Supplementary Note: Sequence changes in a designed minibinder against a bacterial TIR domain

Two adjacent tryptophans, at the start of a helix, are the most distinctive feature of the target site. Beside them runs a loop rich in nonpolar residues, and around them lie charged residues of both signs, so a binder here has to combine greasy contacts with well-placed charge. The target is the Toll/interleukin-1 receptor domain-containing protein from Oculatella sp. FACHB-28.

Target sequence: MFVASAPHLDSSTDGTDQDVFISYSRADKTFVKSLYEKLSATGRGAWVDWEDIPITAEWWREIEAGIESTNTFVFIISPASVQSKVCRQEIDHAVFNHKRLLPIVWREGFEQEQVHPALRRHNWLFFRESDDSDQALQSLINVSSG

The binder is an 85-residue minibinder.

Starting binder sequence: GPFMKGKVKLDKKKNSLILNIEDKNGKKKEVEIEIPKGLKSLDELMKSQASKIKKEVKKVDPSDETGDLLRDLYYDLEVVFEKAQ

The two are predicted to dock like this:
Amino acid sequence: MFVASAPHLDSSTDGTDQDVFISYSRADKTFVKSLYEKLSATGRGAWVDWEDIPITAEWWREIEAGIESTNTFVFIISPASVQSKVCRQEIDHAVFNHKRLLPIVWREGFEQEQVHPALRRHNWLFFRESDDSDQALQSLINVSSG
Amino acid sequence: GPFMKGKVKLDKKKNSLILNIEDKNGKKKEVEIEIPKGLKSLDELMKSQASKIKKEVKKVDPSDETGDLLRDLYYDLEVVFEKAQ
């Protein structure tokens, strides 16, 4: 169940479910696109910032609003994402707003100390290349509804 | 593997923001962003030149990691831009 489970939500909205925000490194964008499409196919939407380069001062306010409008904050853990300053800022904002945190490991090769402290206190889901992506997706859906 | 790194500086002679980029192979490259006379804010620069900036940065390194780099450097760009005013 997600915050958007209120009985008055318009079910005809473009399949966007505001329960999930996805924070990721642009190095992992292809995986995130695949995950986004699979979530959409199951009736769940995600708020994702697809832009590579910020083009307005409002970009950070748009990110903050996206995080605030969702119940679950998903962070895609990879060697690239643990080094991203913007991802750290997104995590900080999610923590400040008391969002449910759902860490997902896409690629290993990072040091545990590189992972944001708030995420280390949570169980991590694994979508590594060796993992069955359909089973991992179902686990994400199950965990994100708690 | 190594990831892209970057710094921002001001070239007062050219009235330009200079992105010094180290690509994932350790090679150092420079991207120049000229500041038109009379332009008042980084927002105006980005609104008017974002496509050009994306193109110039991708010429240096076409990898997906350039998006992370520019997002991480946005605040530094603003600080250095203010020094050019």

The tryptophans are Trp59 and Trp60 of the target, and the nonpolar loop includes Ile53, Pro54, Ile55 and Ala57. In the starting model, the binder's second helix supplies most of the polar contacts: its Arg71 forms salt bridges with target Asp49 and Glu90, and its Asp68 hydrogen-bonds to target Ser25. The first helix lies along the nonpolar loop.

Structures and outcomes alike are computed, not measured: the effect of each mutation is inferred from how a structure prediction model scores the interface. Whether any of these designs binds is unknown. Each round is compared with the baseline, the best design up to that point, and a mutation is carried forward only if the prediction improves on it.

Round 1. Serine 41 to aspartate and aspartate 43 to asparagine, made together, are predicted to help binding by a large margin, and both enter the baseline. Position 41 has no steady target contact before or after. Asp43 packs on target Ala57 and hydrogen-bonds to its backbone; Asn43 keeps both contacts, adds packing on Thr56 and gains a hydrogen bond to Glu58. Losing a negative charge near Glu58 may contribute, but the two mutations are not separated. Elsewhere, binder Asp76 gains a salt bridge with target Lys85, and Tyr75 now packs on Trp60 and Gln89.

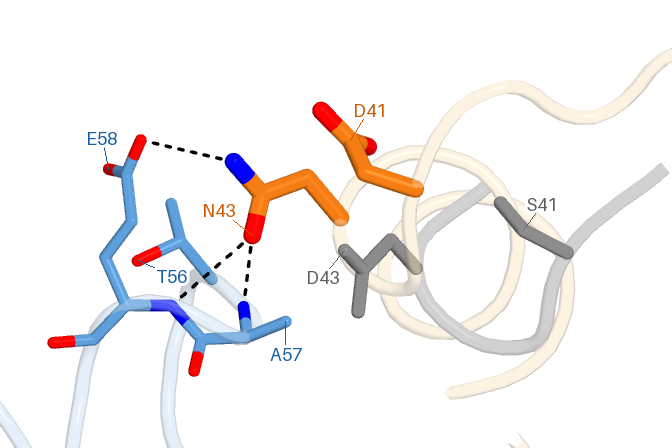
Close-up of serine 41 to aspartate and aspartate 43 to asparagine, with the old side chains in gray, the new ones in orange and target residues Thr56, Ala57 and Glu58 in blue. These views use one predicted model apiece and draw its polar contacts as dashes; the text follows the consensus of the predictions, so the two can differ.

Round 2. Here aspartate 68 to asparagine and aspartate 76 to glutamine are examined together. Predicted binding to the target is greatly diminished by the pair, and the baseline stands. In the baseline, Asp68 hydrogen-bonds to target Ser25 and to the backbone of Arg26, while Asp76 pairs with Lys85. The model does not place either new side chain reliably. Both mutations remove a negative charge near a basic target residue, a plausible cause of the loss, though this round cannot divide it between them.

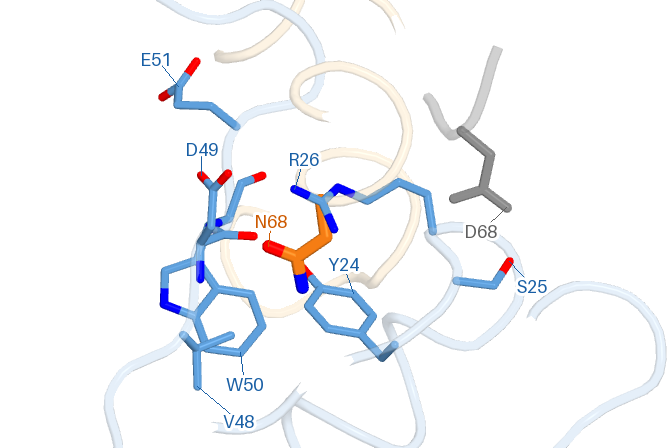
Close-up of aspartate 68 to asparagine, the variant laid onto the earlier design's pose, with target residues Tyr24, Ser25, Arg26, Val48, Asp49, Trp50 and Glu51.

Round 3. As far as binding the target goes, arginine 71 to tryptophan is predicted to be strongly detrimental, so the baseline keeps its arginine. Arg71 bridges target Asp49 and Glu90 and packs on Trp59 and Val86, despite having the like-charged Arg26 close by. Trp71 has no dependable position in the model. Tryptophan is large and aromatic but uncharged, so the likely cost is the loss of both salt bridges.

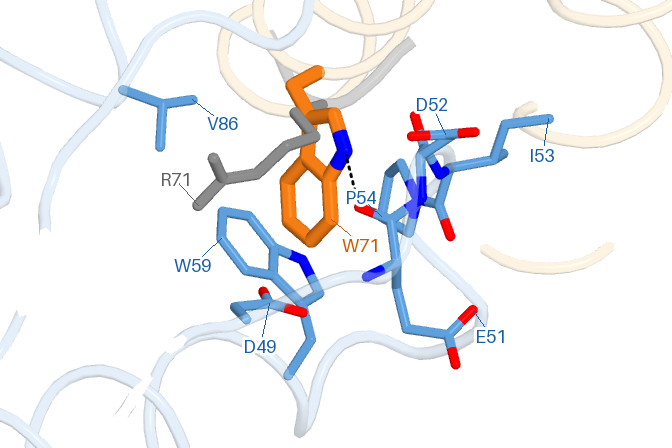
Close-up of arginine 71 to tryptophan, with target residues Asp49, Glu51, Asp52, Ile53, Pro54, Trp59 and Val86.

Round 4. If methionine 46 to isoleucine were made, binding of this binder to the target would probably be compromised, and the mutation is not kept. Met46, on the first helix, packs on target Ala57. Ile46 makes only slight contact with Ile53 and Pro54. Both side chains are nonpolar, so the difference may lie in shape, methionine being longer and unbranched. The salt bridge between binder Asp76 and target Lys85 also disappears, although Arg71 regains packing on Pro54.

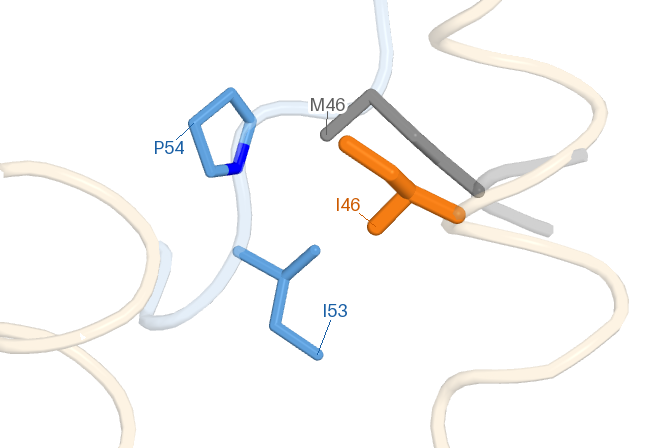
Close-up of methionine 46 to isoleucine, the old binder laid onto the new pose, with target residues Ile53 and Pro54.

Round 5. The combined change of glycine 67 to lysine and arginine 71 to methionine is predicted to hurt binding badly, and the baseline is unchanged. Gly67 only grazes target Arg26 and Asp52, whereas Arg71 holds the salt bridges with Asp49 and Glu90. Neither replacement is modelled with confidence. Methionine cannot form those salt bridges, which may explain much of the loss, but the new lysine's share is unknown.

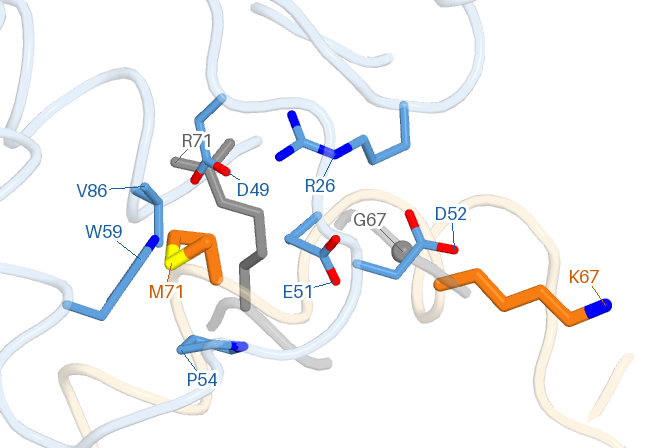
Close-up of arginine 71 to methionine and glycine 67 to lysine, the variant laid onto the earlier design's pose, with target residues Arg26, Asp49, Glu51, Asp52, Pro54, Trp59 and Val86.

Round 6. Here tyrosine 74 to glutamate and glutamate 78 to glutamine are examined together. Computed binding to the target is greatly diminished, and neither is carried forward. Tyr74 packs on target Ile53 and Pro54; Glu78, one turn further along the same helix, lightly touches Ala57 and Trp60. The model leaves both new residues without a settled pose. A charged glutamate suits a nonpolar patch poorly, which probably matters at position 74, but the two effects remain entangled.

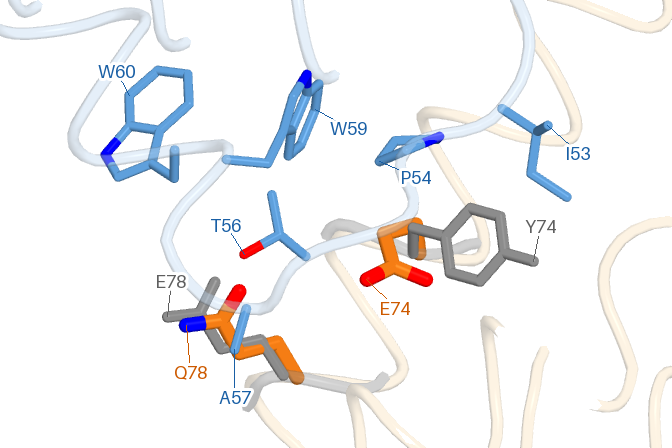
Close-up of tyrosine 74 to glutamate and glutamate 78 to glutamine, with target residues Ile53, Pro54, Thr56, Ala57, Trp59 and Trp60.

Round 7. As far as binding the target goes, tyrosine 74 to serine is predicted to be strongly detrimental, and tyrosine stays in the baseline. The packing at stake is again that on target Ile53 and Pro54, and Ser74 cannot be placed with any certainty. Serine is small and polar, so it probably offers too little nonpolar surface to replace what tyrosine covers.

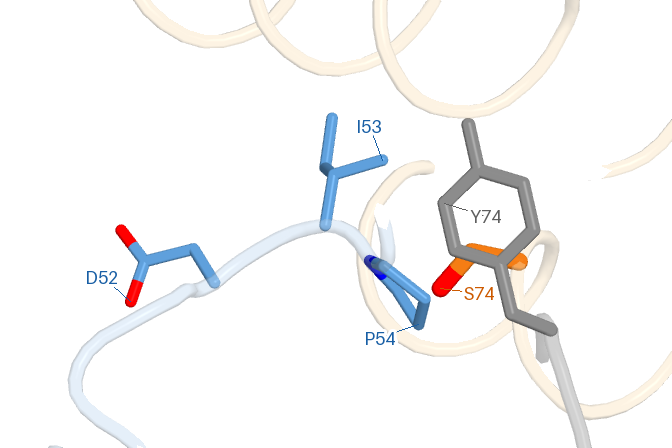
Close-up of tyrosine 74 to serine, the variant laid onto the earlier design's pose, with target residues Asp52, Ile53 and Pro54.

Round 8. If leucine 42 to phenylalanine were made, binding of this binder to the target would probably be compromised, and leucine is retained. Leu42 brushes target Ala57; Phe42 has no lasting contact with the target. Elsewhere, binder Tyr75 loses its packing on Gln89, while Lys54 gains some on Asp52. These modest shifts do not clearly explain the result.

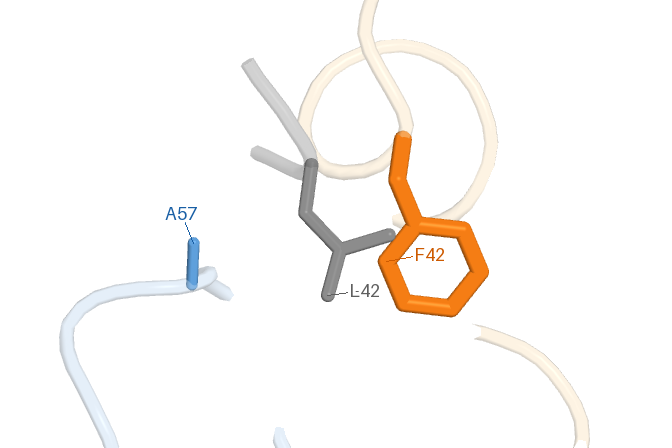
Close-up of leucine 42 to phenylalanine, with target residue Ala57.

Round 9. Phenylalanine 3 to methionine together with lysine 47 to isoleucine is predicted to hurt binding severely, and the baseline stays as it is. Phe3 packs on target Pro79, Ala80 and Gln83, but Met3 keeps only Gln83. At position 47 the contact actually grows, from lysine's light touch on Ile55 to firm packing by isoleucine. The lost aromatic surface at position 3 is a possible reason, though the pair leaves the blame unassigned.

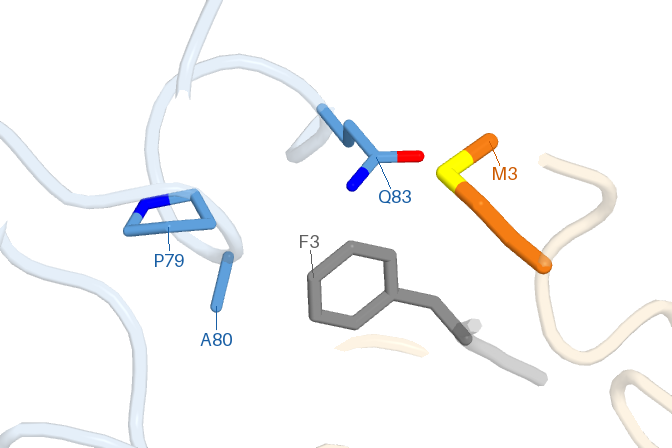
Close-up of phenylalanine 3 to methionine, with target residues Pro79, Ala80 and Gln83.

Round 10. Here aspartate 76 to proline is examined. Predicted binding to the target is greatly diminished by it, and the aspartate remains. Asp76 forms a salt bridge with target Lys85; Pro76 has no trustworthy placement. Proline carries no charge to pair with the lysine and also fits poorly within a helix, so either property could be responsible.

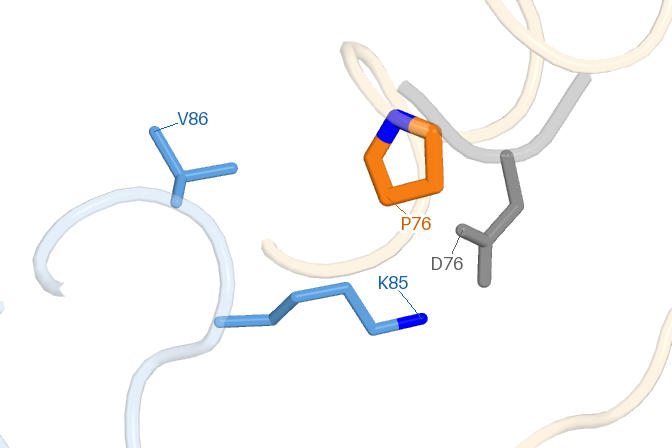
Close-up of aspartate 76 to proline, the variant laid onto the earlier design's pose, with target residues Lys85 and Val86.

Round 11. As far as binding the target goes, aspartate 68 to asparagine, now made alone, is predicted to be strongly detrimental, and it is set aside. Asp68 hydrogen-bonds to target Ser25 and to the backbone of Arg26, while the model is unsure where Asn68 goes. Asparagine is similar in size and can still hydrogen-bond, so the missing negative charge beside Arg26 is the likelier cause. This mutation is sufficient for a large predicted loss without any change at position 76.

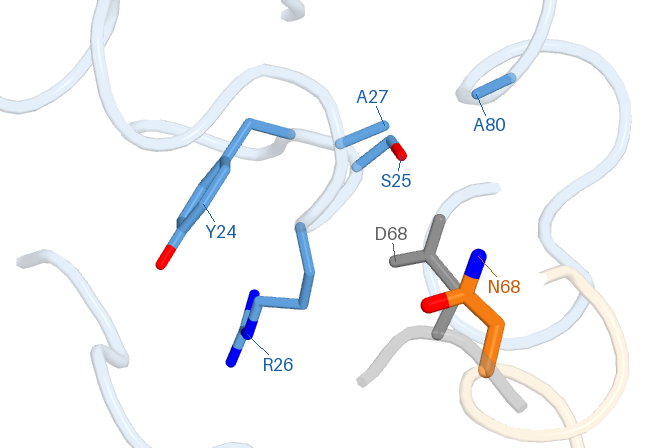
Close-up of aspartate 68 to asparagine, the variant laid onto the earlier design's pose, with target residues Tyr24, Ser25, Arg26, Ala27 and Ala80.

Round 12. If tyrosine 74 to methionine were made, binding of this binder to the target would probably be improved, and methionine joins the baseline. Tyr74 packs on target Ile53 and Pro54; Met74 packs on Pro54 and Trp59. Methionine is nonpolar throughout, which may suit this patch better than a side chain ending in a hydroxyl. Nearby, binder Arg71 gains a hydrogen bond to the backbone of target Glu51.

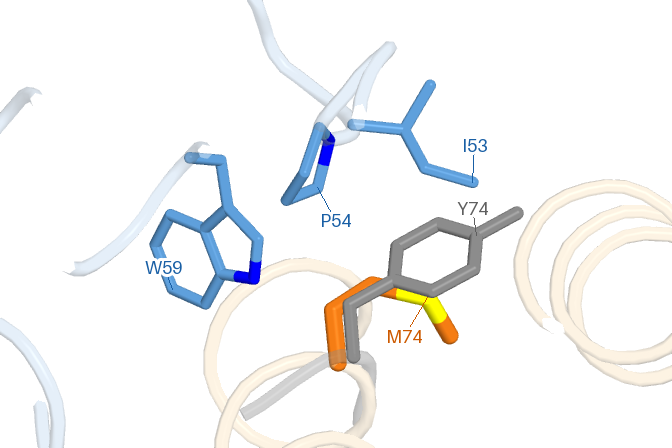
Close-up of tyrosine 74 to methionine, with target residues Ile53, Pro54 and Trp59.

Round 13. Lysine 47 to methionine and aspartate 72 to glutamate, made together, are predicted to hurt binding by a wide margin, and neither is adopted. Met47 packs on target Ile55, where Lys47 hardly reaches. Asp72 hydrogen-bonds to the backbone of both Lys85 and Val86, whereas Glu72 keeps only the Lys85 bond. Glutamate has the same charge but is longer, which may disturb this fit. Arg71 also loses its bond to the Glu51 backbone, and the two mutations cannot be judged separately.

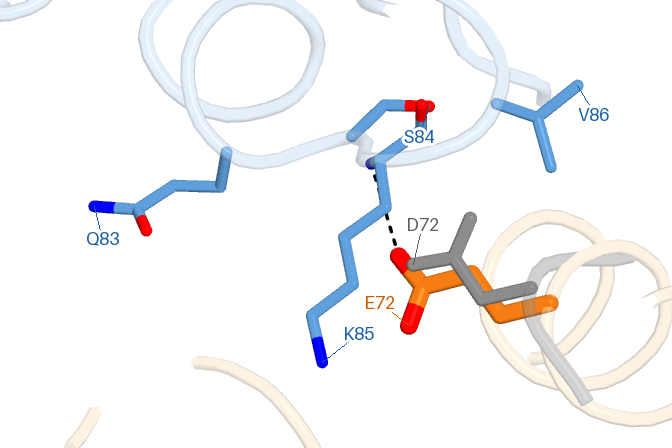
Close-up of aspartate 72 to glutamate, with target residues Gln83, Ser84, Lys85 and Val86.

Round 14. Here leucine 42 to phenylalanine is examined again, now with Met74 in the baseline. Modelled binding to the target is greatly diminished by it, and leucine stays. Both Leu42 and Phe42 pack on target Ala57, so the direct contact gives no explanation. The visible difference is elsewhere: binder Tyr75 no longer packs on Trp60. Phenylalanine's greater bulk may shift the neighbouring fit, but that is uncertain.

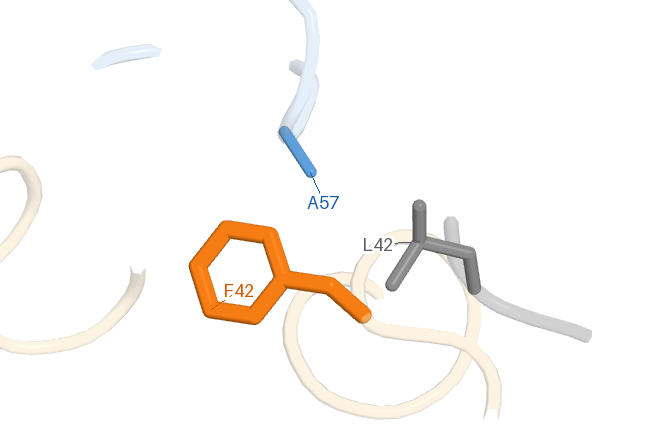
Close-up of leucine 42 to phenylalanine, with target residue Ala57.

Round 15. As far as binding the target goes, lysine 54 to glutamate with aspartate 76 to asparagine is predicted to be strongly detrimental, and the baseline holds. Lys54 packs on target Ile53, and Asp76 pairs with Lys85. Neither substitute settles into a position the model trusts. Asparagine lacks the charge needed for the salt bridge, a likely contributor, while the effect of reversing the charge at position 54 stays hidden within the pair.

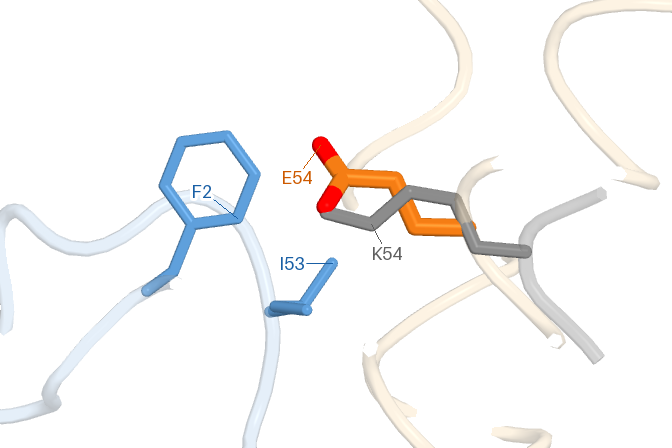
Close-up of lysine 54 to glutamate, with target residues Phe2 and Ile53.

Round 16. If lysine 54 to arginine and aspartate 76 to asparagine were made together, binding of this binder to the target would probably be badly compromised, and both are dropped. Arg54 keeps the packing on target Ile53, but Asn76 finds no stable partner where Asp76 paired with Lys85. The lost charge pair is again a reasonable suspect, though not an isolated one. Arg71 also loses its bond to the Glu51 backbone, and Met74 its packing on Trp59.

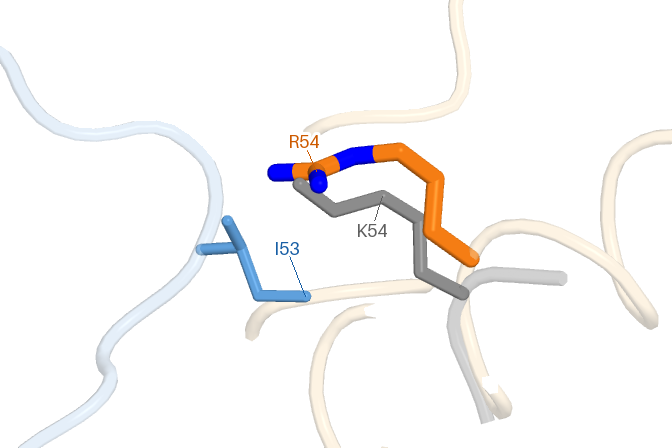
Close-up of lysine 54 to arginine, with target residue Ile53.

Round 17. The tyrosine 75 to histidine change is predicted to hurt binding greatly, and tyrosine is kept. Tyr75 packs on target Trp59, Trp60 and Gln89 and hydrogen-bonds to Gln89. His75 retains all of that packing but loses the hydrogen bond. Histidine's ring is smaller and more polar, so it may be a weaker partner for the tryptophans even where contact persists.

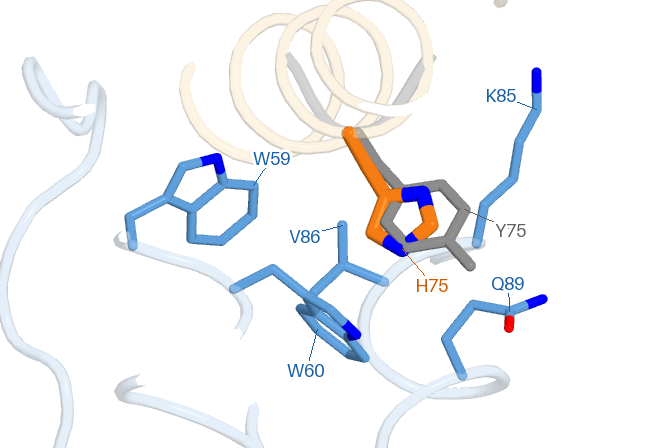
Close-up of tyrosine 75 to histidine, with target residues Trp59, Trp60, Lys85, Val86 and Gln89.

Round 18. Here methionine 74 to lysine is examined. Predicted binding to the target is greatly diminished by it, and methionine remains. Met74 packs on target Pro54 and Trp59, whereas the model gives Lys74 no clear resting place. Lysine is long enough to cover the patch, so its positive charge in nonpolar surroundings is the probable problem.

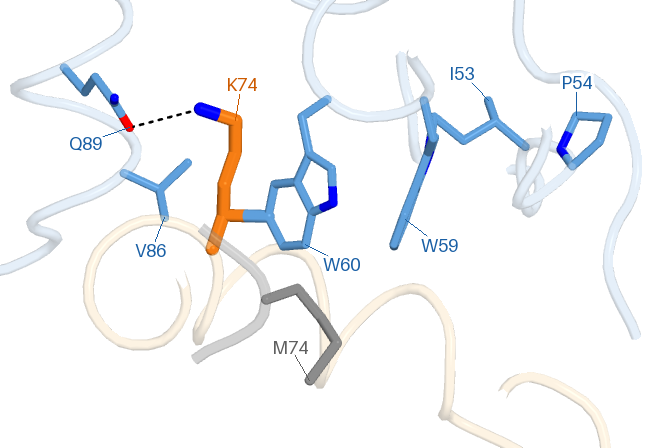
Close-up of methionine 74 to lysine, with target residues Ile53, Pro54, Trp59, Trp60, Val86 and Gln89.

Round 19. As far as binding the target goes, glutamate 78 to tyrosine is predicted to be beneficial, and it enters the baseline. Glu78 makes only faint contact with target Ala57 and Trp59; Tyr78 packs on Trp60. An aromatic ring is a natural partner for tryptophan, which probably outweighs the packing that Met74 loses on Trp59.

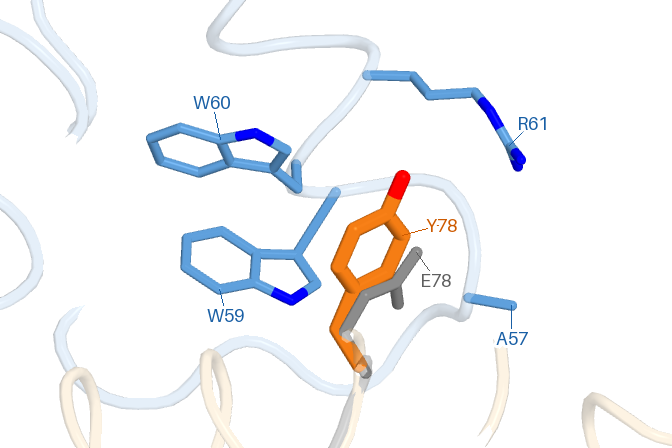
Close-up of glutamate 78 to tyrosine, with target residues Ala57, Trp59, Trp60 and Arg61.

The last baseline is therefore the best design overall. It differs from the start by aspartate at 41, asparagine at 43, methionine at 74 and tyrosine at 78, and its predicted binding is far better.

Final binder sequence: GPFMKGKVKLDKKKNSLILNIEDKNGKKKEVEIEIPKGLKDLNELMKSQASKIKKEVKKVDPSDETGDLLRDLMYDLYVVFEKAQ

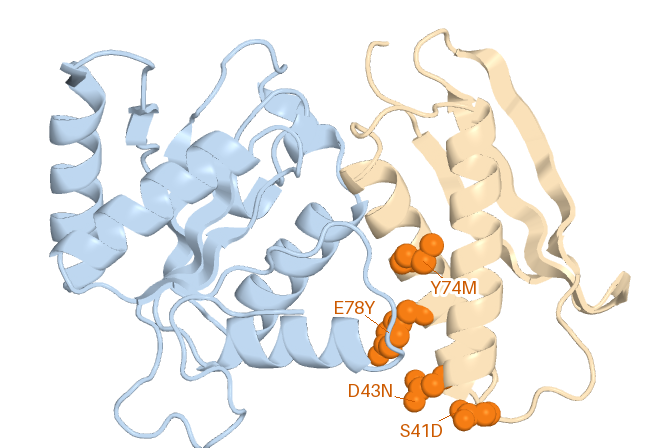
The whole final complex, with the target in pale blue, the binder in pale orange and the side chains that differ from the start as orange spheres.

What this target wants from a binder, as far as the predictions go, is a second helix that places charge at its edges and nonpolar or aromatic surface at its centre. They favor arginine at position 71, bridging target Asp49 and Glu90; tryptophan alone costs a great deal there, and methionine fares as badly alongside a second change. They favor aspartate at 68, beside Ser25 and Arg26, where even asparagine alone is costly. Aspartate at 76, facing Lys85, also looks important, although only the proline variant tests that position by itself.

Between these charges, position 74 calls for a sizeable, uncharged side chain against Pro54 and its neighbours: methionine is preferred to tyrosine, while serine and lysine are poor choices, and glutamate fails in a pair. Tyrosine at 75 is favored over histidine against the tryptophans and Gln89, and tyrosine at 78 over glutamate against Trp60.

On the first helix, the predictions prefer methionine to isoleucine at 46 and leucine to phenylalanine at 42, the latter for reasons the contacts leave unclear. Asparagine at 43 is promising near Ala57 and Glu58, but it was tested only together with aspartate at 41. Keeping phenylalanine at 3, lysine at 47 and 54, and aspartate at 72 is the cautious choice, since their replacements failed only in pairs. Above all, the predictions advise against removing the charges that face Asp49, Glu90 and Arg26, and against placing charge on the nonpolar patch at position 74. Extra packing alone is no guarantee: the variants that bring more contact at position 47 still score far worse overall.